Q: The target is SHSP domain-containing protein, from unclassified Gemmatimonadota, and the binder is a 63-residue minibinder. The structures and binding effects discussed here are all computed; however plausible, none has been measured.

Target sequence: MAHGRPVGFVASPKWKPPTDIYETAGEFVLHMDIAGMRAEDFSVEFADGILTISGERTPRREGKRHYHAMEVQVGPFERRFRVPVPVNPSSIHASYEHGFLEVRLTKIPDRRSGPQSVKVT
Starting binder sequence: SRIPAAYHGGMADDMAEFEYAHMKFRLEESSGEEKERLKREFREKIKEYPENAEEMERLIEEQ

Predicted complex (target, then binder):
């Protein structure tokens, strides 16, 4: 059970990987700590302005059953982020090194949002 | 250079995370009349994120 037995709580199975997000003039960058996984254990998807990162970290239970502390979160996770400006979907790149997933999203340049001169005819 | 600070694990709604970072980035790069315009614009945008409105309003007021 959860905290004792939940009184209406029905599985909240997903943990939330720690995540940093920052922005520059040209892109958003996301760093997520999902240490202990392989690249095939998670997915990065972008659709309808939503970046979705999901996967499952498998518990390490083999050969050891007597923990004094069990703080490493495991199991499925899913985080969904709304991207507030247009990005080029084909520019989205993900890399995974040293247990950190990095996702970069290149912003679409503002095409002509500034003042426009009006021709006089 | 004013690079936006990394943001770690603070929003009640994941959907708000990029918006918060974007608001911070835009406000930190702005000044004068543009900054005041952005504050008004973002106060309207915050209504889309009711679970995070207090934190987002605080960000705006700190600018």
């Amino acid at each position: 059970m959860a905290h004792g037995r939940p009184v209406g709580f029905v599985a909240s199975p997903k943990w939330k990987p720690p995540t940093d997000i920052y922005e520059t003039a040209g892109e958003f960058v996301l760093h997520m700590d999902i240490a202990g996984m392989r690249a095939e254990d998670f997915s990065v998807e972008f659709a309808d302005g939503i970046l979705t990162i999901s996967g499952e970290r498998t518990p390490r239970r083999e050969g050891k059953r007597h923990y004094h502390a069990m703080e490493v979160q495991v199991g499925p996770f899913e985080r969904r982020f709304r991207v507030p400006v247009p990005v080029n979907p084909s520019s989205i790149h993900a890399s995974y090194e040293h247990g950190f997933l990095e996702v970069r999203l290149t912003k679409i340049p503002d095409r002509r949002s500034g003042p426009q001169s009006v021709k006089v005819t | 250079s004013r690079i936006p600070a990394a943001y770690h694990g603070g929003m009640a709604d994941d959907m708000a995370e990029f918006e918060y970072a974007h608001m911070k980035f835009r406000l930190e790069e702005s000044s004068g009349e543009e900054k005041e315009r952005l504050k008004r614009e973002f106060r309207e945008k915050i209504k889309e994120y009711p679970e995070n409105a207090e934190e987002m309003e605080r960000l705006i007021e700190e600018q």

The starting binder is the current lead. Take a candidate carrying D14L/F25I, both in the binder's first helix. How does it fare?

A: It is predicted to bind far worse, so the starting binder stays the current lead. There, D14 forms salt bridges with the target's K16 and R79, while F25 lies against E23, T24 and A25. The candidate gives no reliable placement on the target, so its new contacts can't be read. A likely factor is that leucine has no charge to offer K16 and R79, but the two edits came together and their shares can't be separated.

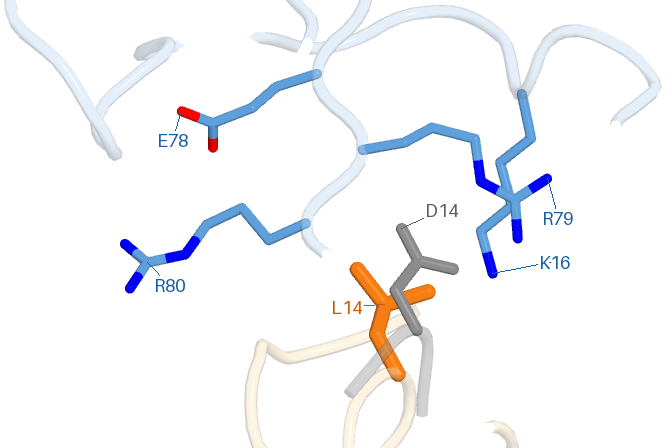
Close-up of the D14L edit, with the old side chain in gray, the new one in orange and target residues K16, E78, R79 and R80 in blue. Throughout, dashed lines are the polar contacts of just the one model drawn; the text goes by what most predictions agree on, which may be fewer bonds.

Q: Position 14 again, with the opposite charge: D14R/F25H/E48D. The third edit is in the second helix. What is expected?

A: Affinity is expected to fall sharply, and the current lead doesn't change. In the lead, D14 pairs with K16 and R79, F25 covers E23, T24 and A25, and E48 has only a slight contact with R82. Once more the model finds no dependable pose for the candidate. Arginine would bring a positive charge towards two positive target residues, which plausibly hurts, though F25H and E48D may contribute.

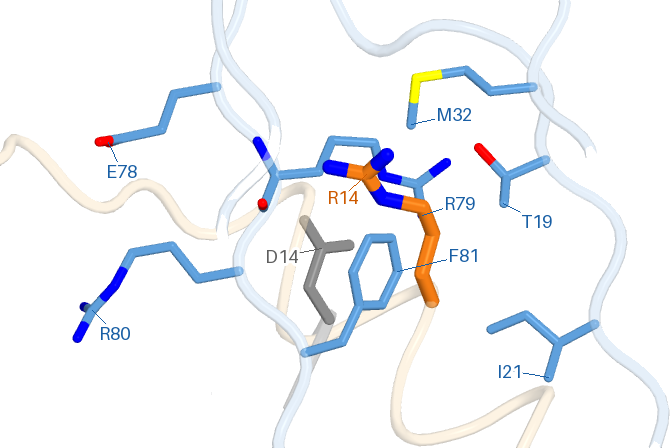
Close-up of the D14R edit, with the variant laid onto the earlier design's pose, near target residues K16, R79, R80 and F81.

Q: Now the binder's N-terminal end. A candidate combines I3D, in the opening loop, with H8Y, in the first strand. Better or worse?

A: Worse, by prediction, and the current lead is kept. Residue 3 has no steady contact with the target as either isoleucine or aspartate. H8 is different: in the lead it hydrogen-bonds to the target's D20, whereas Y8 only grazes that residue. Losing a polar partner for an acidic residue may explain the drop, although I3D can't be ruled out as a contributor.

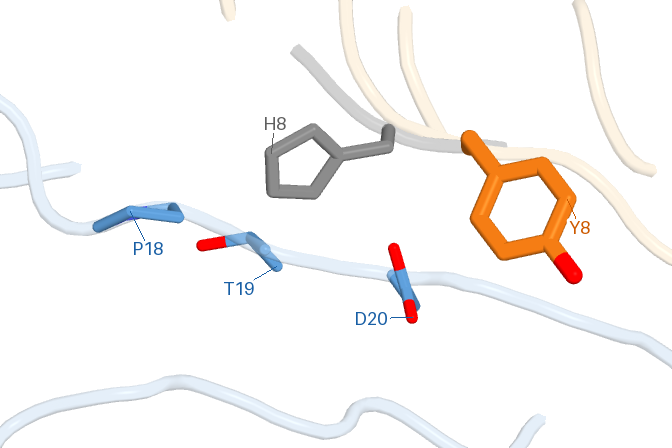
Close-up of the H8Y edit, with target residues P18, T19 and D20.

Q: Next is a triple edit, P4V/G10N/E17M. Positions 4 and 10 are in loops, and 17 is in the first helix. What does it do?

A: This candidate is predicted to bind better, and it becomes the current lead with all three edits. E17 had a salt bridge with R79 and lay against I21 and F81. M17 gives up the salt bridge but keeps I21 and F81 and adds T19. D14 still pairs with K16 and R79, and now also rests on F81. V4 picks up slight contacts with Y22, E23 and T24, while N10 has no steady contact. One reading is that an uncharged, flexible side chain suits the greasy surface of I21 and F81, but the gain belongs to the trio, not to E17M alone.

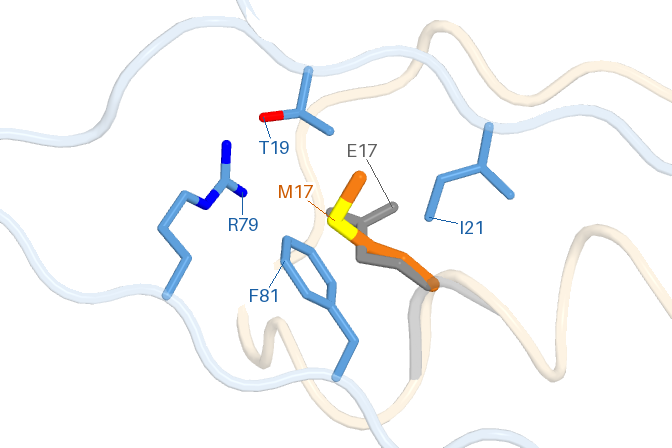
Close-up of the E17M edit, with target residues T19, I21, R79 and F81.

Q: With those edits in place, consider A5L/A21I/Y49F: one in the first strand, one in the first helix and one in a loop. What happens?

A: The candidate is expected to have reduced affinity, so the current lead is unchanged. A5 had joined its backbone to that of E23 by a hydrogen bond; L5 merely brushes I21 and Y22. Both other edits look favorable locally, since I21 of the binder settles against I21 of the target, and F49 against R82. Elsewhere, however, M17 loses T19, F18 loses L51 and E19 loses P84. The bulk of leucine may disturb the strand pairing, but the result covers all three edits.

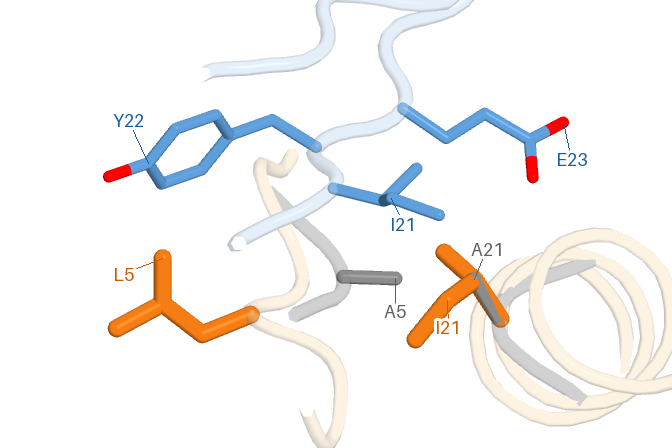
Close-up of the A5L and A21I edits, with the old binder laid onto the new pose, near target residues I21, Y22 and E23.

Q: Two neighbors on the first helix change next: M15V/M17W. One side chain shrinks and the other grows. What is the outcome?

A: A far worse binder, according to the predictions, and the lead stands. In it, M15 covers I50, R80, F81 and R82, while M17 covers T19, I21 and F81. The candidate has no trustworthy modelled pose, so it isn't possible to say which contacts survive. Valine's shorter reach and tryptophan's bulk are both plausible problems, and this pair doesn't tell them apart.

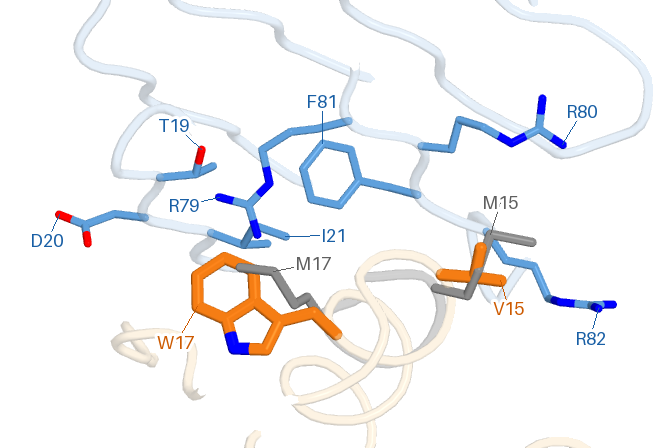
Close-up of the M17W and M15V edits, with target residues including I21, R80, F81 and R82.

Q: What if position 14 loses its side chain altogether? The candidate is D14G/E29V, with both positions in the first helix.

A: It is predicted to bind worse, and D14 remains in the current lead. The salt bridges with K16 and R79 vanish, leaving G14 with only light touches on R79, R80, F81 and R82. There is some compensation: the backbone of M11 gains a hydrogen bond to R79, and M15 gains a backbone-to-backbone one with R80. Those additions evidently don't make up the difference. Missing charge at position 14 is the likelier cause, since residue 29 has no steady target contact before or after.

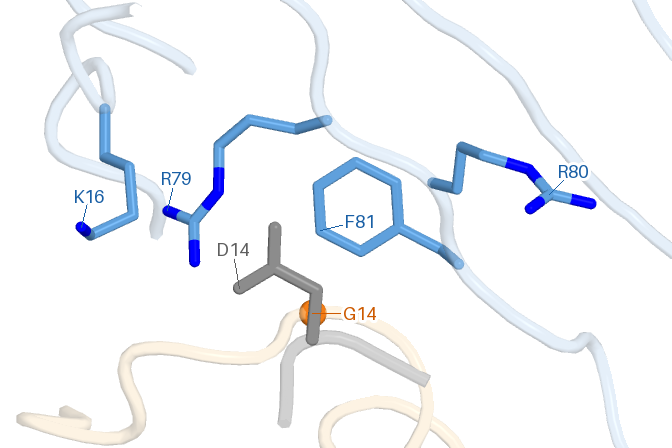
Close-up of the D14G edit, with target residues K16, R79, R80 and F81.

Q: F18 sits in the middle of the first helix. A candidate makes the single edit F18A. How much does that matter?

A: A great deal: affinity is expected to fall steeply, and the lead keeps F18. In the lead this phenylalanine reaches I21, F28, L30, L51, F81, V83, P84 and L105. A18 retains only I21, F28 and P84. Nearby contacts go too, with A6 losing Y22, H22 losing F28 and F25 losing E23. As this edit stands alone, the loss can be assigned to it, and the probable reason is that alanine is too small to fill a largely hydrophobic site.

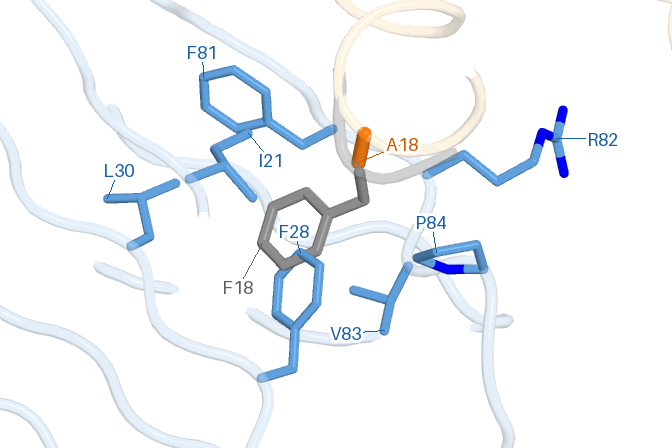
Close-up of the F18A edit, with target residues I21, F28, L30, F81, R82, V83 and P84.

Q: Another single edit on the same helix is A21V, a modest increase in size. Does it help or hurt?

A: It helps, as far as the predictions go: the candidate is predicted to bind better and becomes the current lead, adding A21V to P4V/G10N/E17M. A21 only skimmed I21 and E23, whereas V21 sits firmly against both. M17 loses its contact with T19 but holds I21 and F81. The extra hydrophobic surface beside I21 is a reasonable explanation, and no other edit shares the credit.

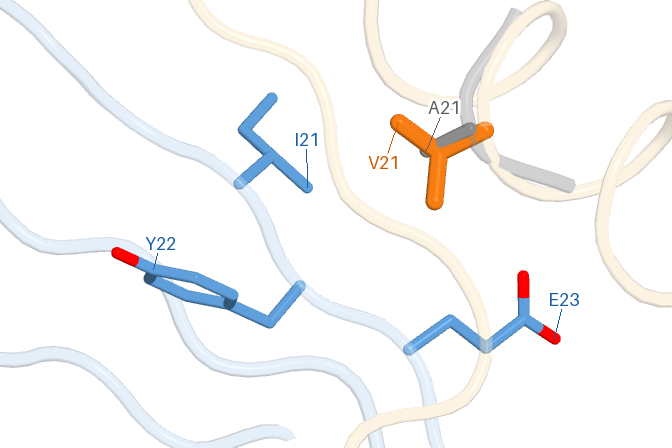
Close-up of the A21V edit, with target residues I21, Y22 and E23.

Q: On the updated lead, try M15P/F25Y/Y49I. The first two are in the first helix and the third is in a loop. What is predicted?

A: Far worse binding, and the lead is retained. Here M15 rests on I50, R80, F81 and R82, F25 on E23, T24 and A25, and Y49 on R82. No reliable pose emerges for the candidate, so what replaces those contacts is unknown. Proline is a poor fit within most helices, which makes M15P a leading suspect, but the other two edits aren't cleared.

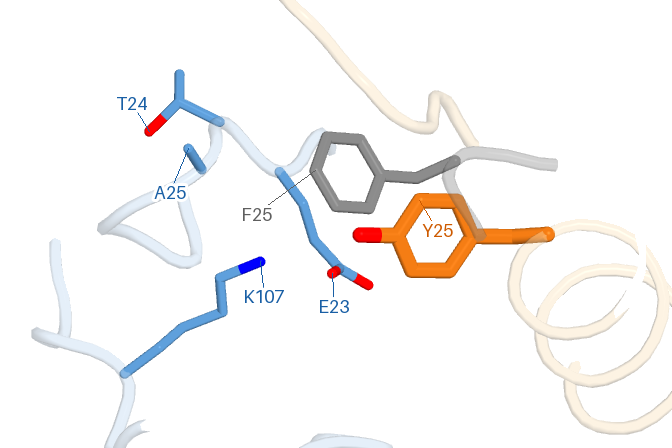
Close-up of the F25Y edit, with target residues E23, T24, A25 and K107.

Q: Could a larger aromatic ring work at position 18? The candidate is R2L/M17V/F18W, with residue 2 in the opening loop and the others in the first helix.

A: Affinity is expected to drop sharply, and the current lead stays put. Yet the contacts barely change. W18 lies against the same eight residues as F18, and V17 keeps I21 and F81 just as M17 did. At the edge, R2 grazes E23 while L2 grazes T24. These contacts don't explain so large a loss, and the combination doesn't show which edit is responsible.

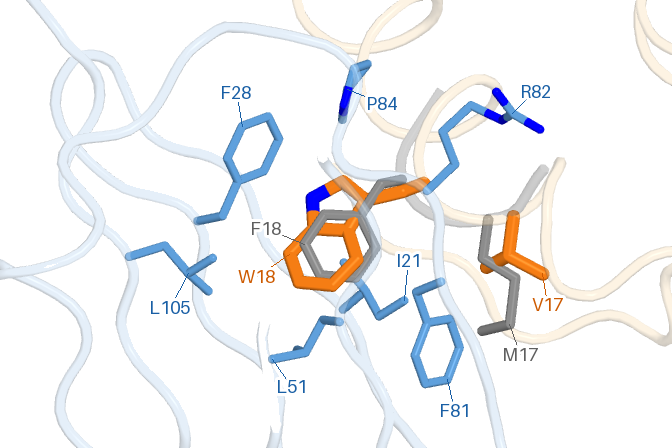
Close-up of the F18W and M17V edits, with target residues including I21, F28, L51, F81 and L105.

Q: Two edits to alanine come next, I3A/N52A. Residue 3 is in the opening loop and 52 is in the third helix. What do they do?

A: Together they are expected to enhance affinity, so both join the current lead. The contacts give little clue why. I3 lightly touched Y22, E23 and T24, and A3 still touches E23 and T24, while residue 52 has no steady target contact in either version. The improvement therefore can't be traced to a new interaction or credited to one of the two edits.

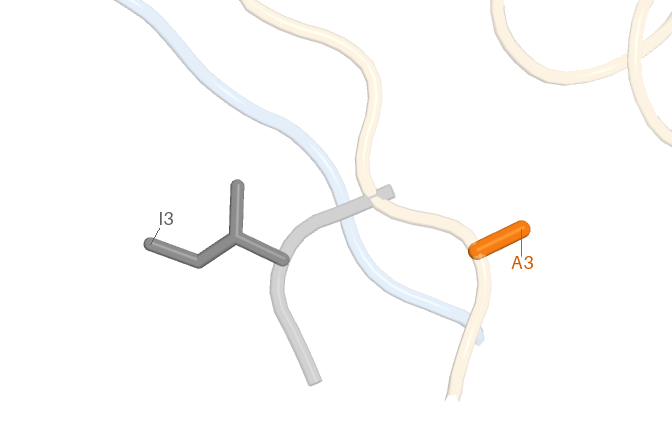
Close-up of the I3A edit, with the old binder laid onto the new pose and no target residue close enough to be drawn.

Q: Now a candidate with Y7F in the first strand and H22Y in the first helix. Is it an improvement?

A: No, it is predicted to bind worse, and the lead is unaltered. F7 keeps the backbone-to-backbone hydrogen bond with I21 that Y7 makes. At position 22, both versions keep a backbone hydrogen bond to E23 and contact with F28, P84 and V85. What Y22 loses is the histidine side chain's own hydrogen bond to E23, along with its packing there. That lost polar contact is a plausible reason, though the two edits were made together.

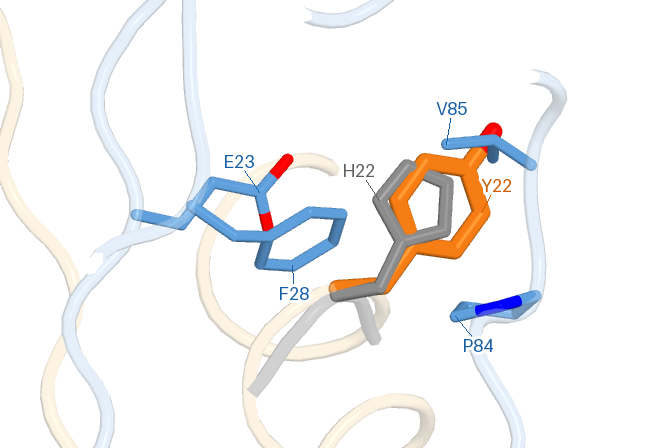
Close-up of the H22Y edit, with target residues E23, F28, P84 and V85.

Q: K47R swaps one positive residue for another in the second helix. Does it register at all?

A: Hardly. Predicted binding is about the same, and the current lead keeps K47. Neither lysine nor arginine has a steady contact with the target, and the charge is preserved. A conservative edit away from the interface would be expected to have little effect.

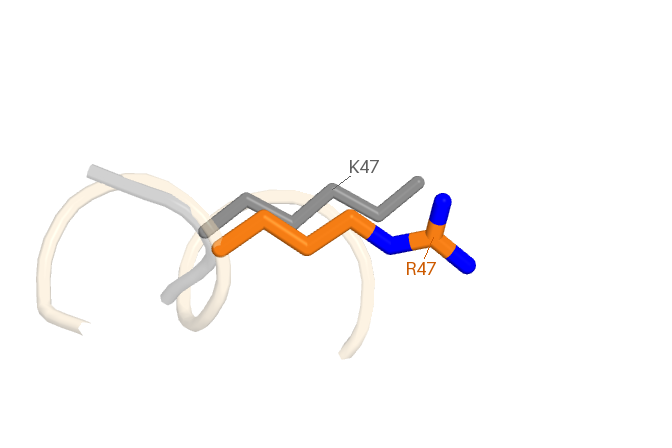
Close-up of the K47R edit, with no target residue close enough to be drawn.

Q: Back in the first strand, Y7T removes an aromatic ring. What follows from that edit alone?

A: Affinity is predicted to hold about level, so the lead remains as it is. Y7 is listed with a backbone-to-backbone hydrogen bond to I21; T7 shows only slight contacts with T19, D20 and I21. Since the ring was not making a notable contact of its own, its removal may simply cost little.

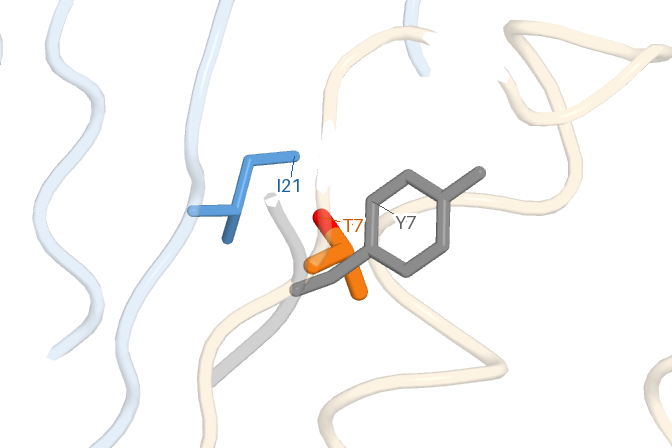
Close-up of the Y7T edit, with target residue I21.

Q: What about trimming two side chains in the first helix with E19D/F25L?

A: That candidate is predicted to bind worse, leaving the lead in place. D19 still rests on P84, as E19 does. L25, by contrast, keeps E23 but loses T24 and A25, and H22 no longer reaches F28. Leucine's lack of an aromatic ring may leave this patch less well covered, although E19D could also play a part.

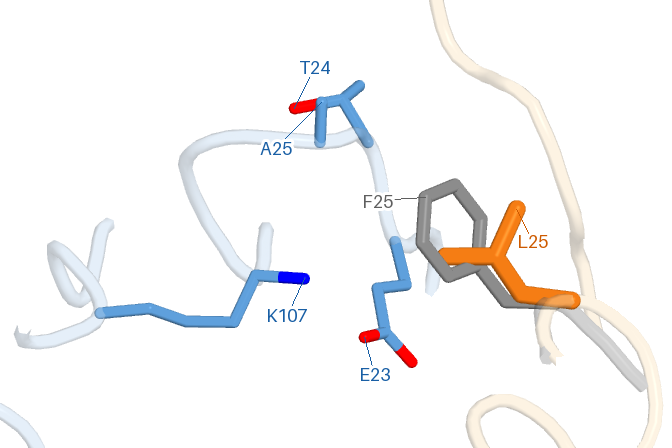
Close-up of the F25L edit, with target residues E23, T24, A25 and K107.

Q: Next, Y7N/M17I places a polar residue in the first strand and a branched one in the first helix. Where does it land?

A: Level with the current lead, or close to it, in predicted binding; the lead is not replaced. N7 maintains the backbone pairing with I21, and I17 still covers I21 and F81. F18 gives up L51 and L105, yet no clear penalty appears. Preserving the main contacts at both edited positions is consistent with that.

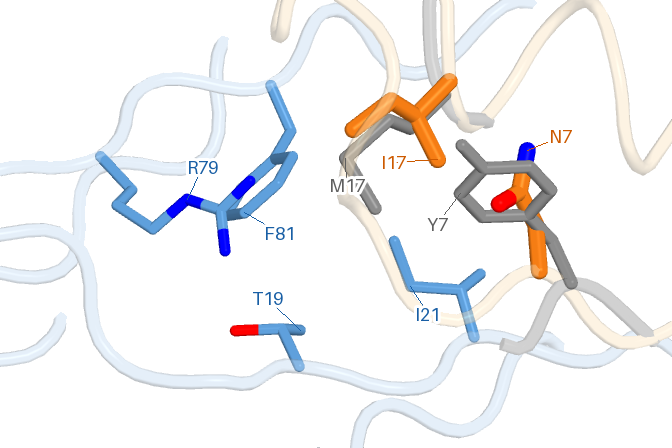
Close-up of the M17I and Y7N edits, with target residues T19, I21, R79 and F81.

Q: A6L/E19S enlarges a first-strand residue and shortens one in the first helix. Does the balance shift?

A: Not noticeably: affinity is expected to be about the same, and neither edit is adopted. A6 lightly touches I21 and Y22, while L6 sits more firmly on Y22. In the other direction, E19 rests on P84 and S19 just grazes it. A small gain may be offsetting a small loss, but the pair can't confirm that.

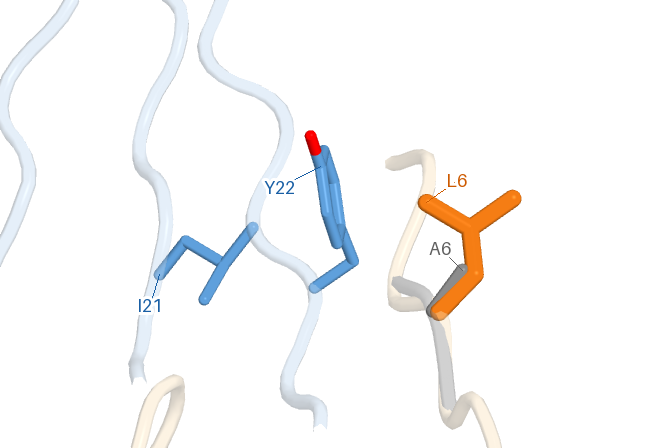
Close-up of the A6L edit, with target residues I21 and Y22.

Q: Finally, Y7F by itself. What does the single edit show?

A: Predicted binding is about unchanged, so the lead keeps Y7. F7 here has only faint contact with T19 and D20 in place of the backbone hydrogen bond to I21, and H22 loses F28. Even so, no clear cost appears. It also makes H22Y the likelier source of the loss in the earlier Y7F/H22Y candidate.

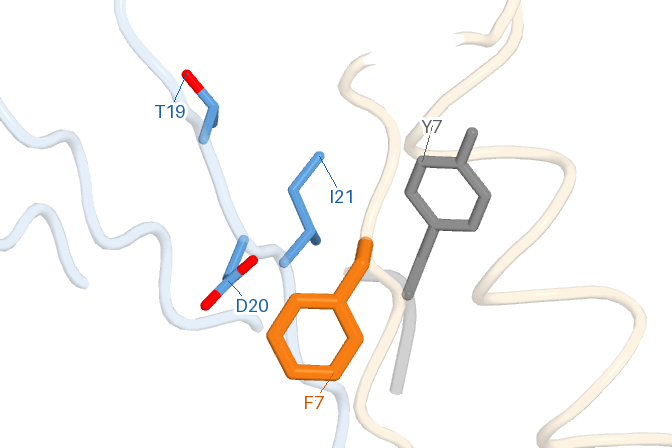
Close-up of the Y7F edit, with target residues T19, D20 and I21.

Q: Which design comes out best overall, and what does its interface look like?

A: The best is the lead reached with I3A/N52A. Relative to the starting binder it carries I3A/P4V/G10N/E17M/A21V/N52A, and it is predicted to bind far better, with a confident modelled interface.

Final binder sequence: SRAVAAYHGNMADDMAMFEYVHMKFRLEESSGEEKERLKREFREKIKEYPEAAEEMERLIEEQ

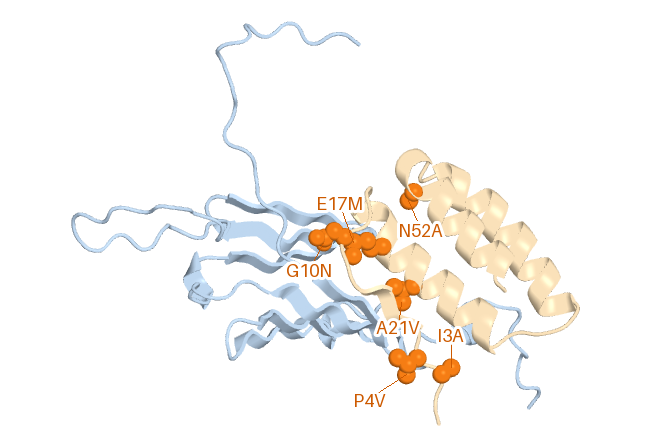
The whole final complex, with the target in pale blue, the binder in pale orange and the side chains that differ from the start as orange spheres.

Q: What, then, does this target want from a binder?

A: The predictions favor a first helix that presents a hydrophobic face with well-placed polar groups around it. F18 is its center, filling a site lined by I21, F28, L30, L51, F81, V83, P84 and L105. Alanine there is clearly too small. Tryptophan appeared only in a poor combination, so it is doubtful, not excluded.

Around F18, M15 covers I50, R80, F81 and R82, and both candidates that replaced it did badly, though always with other edits. Position 17 favors a medium-sized hydrophobic residue against I21 and F81: methionine serves in the lead, isoleucine looks tolerable, and valine and tryptophan came only in losing combinations. At 21, valine beats alanine on its own, while isoleucine's single appearance was in a weaker group. F25 seems best left as phenylalanine beside E23, T24 and A25, since every candidate that changed it fell behind, again with companions.

Charge matters at the edge. D14 faces K16 and R79, and the predictions favor keeping an acidic residue there: leucine, arginine and glycine all came with losses, and arginine also has the wrong charge. H22 should keep its hydrogen bond to E23, and H8 probably its bond to D20.

In the first strand, A5 pairs with E23 through the backbone, and a bulky replacement is a risk. Position 7 is forgiving, as threonine and phenylalanine each leave predicted binding about level. E19 is uncertain, with serine tolerated in one pair and aspartate present in a weaker one. Residues away from the target, such as K47, offer little to gain by a conservative swap, yet I3A/N52A shows that a predicted improvement need not come with a visible new contact.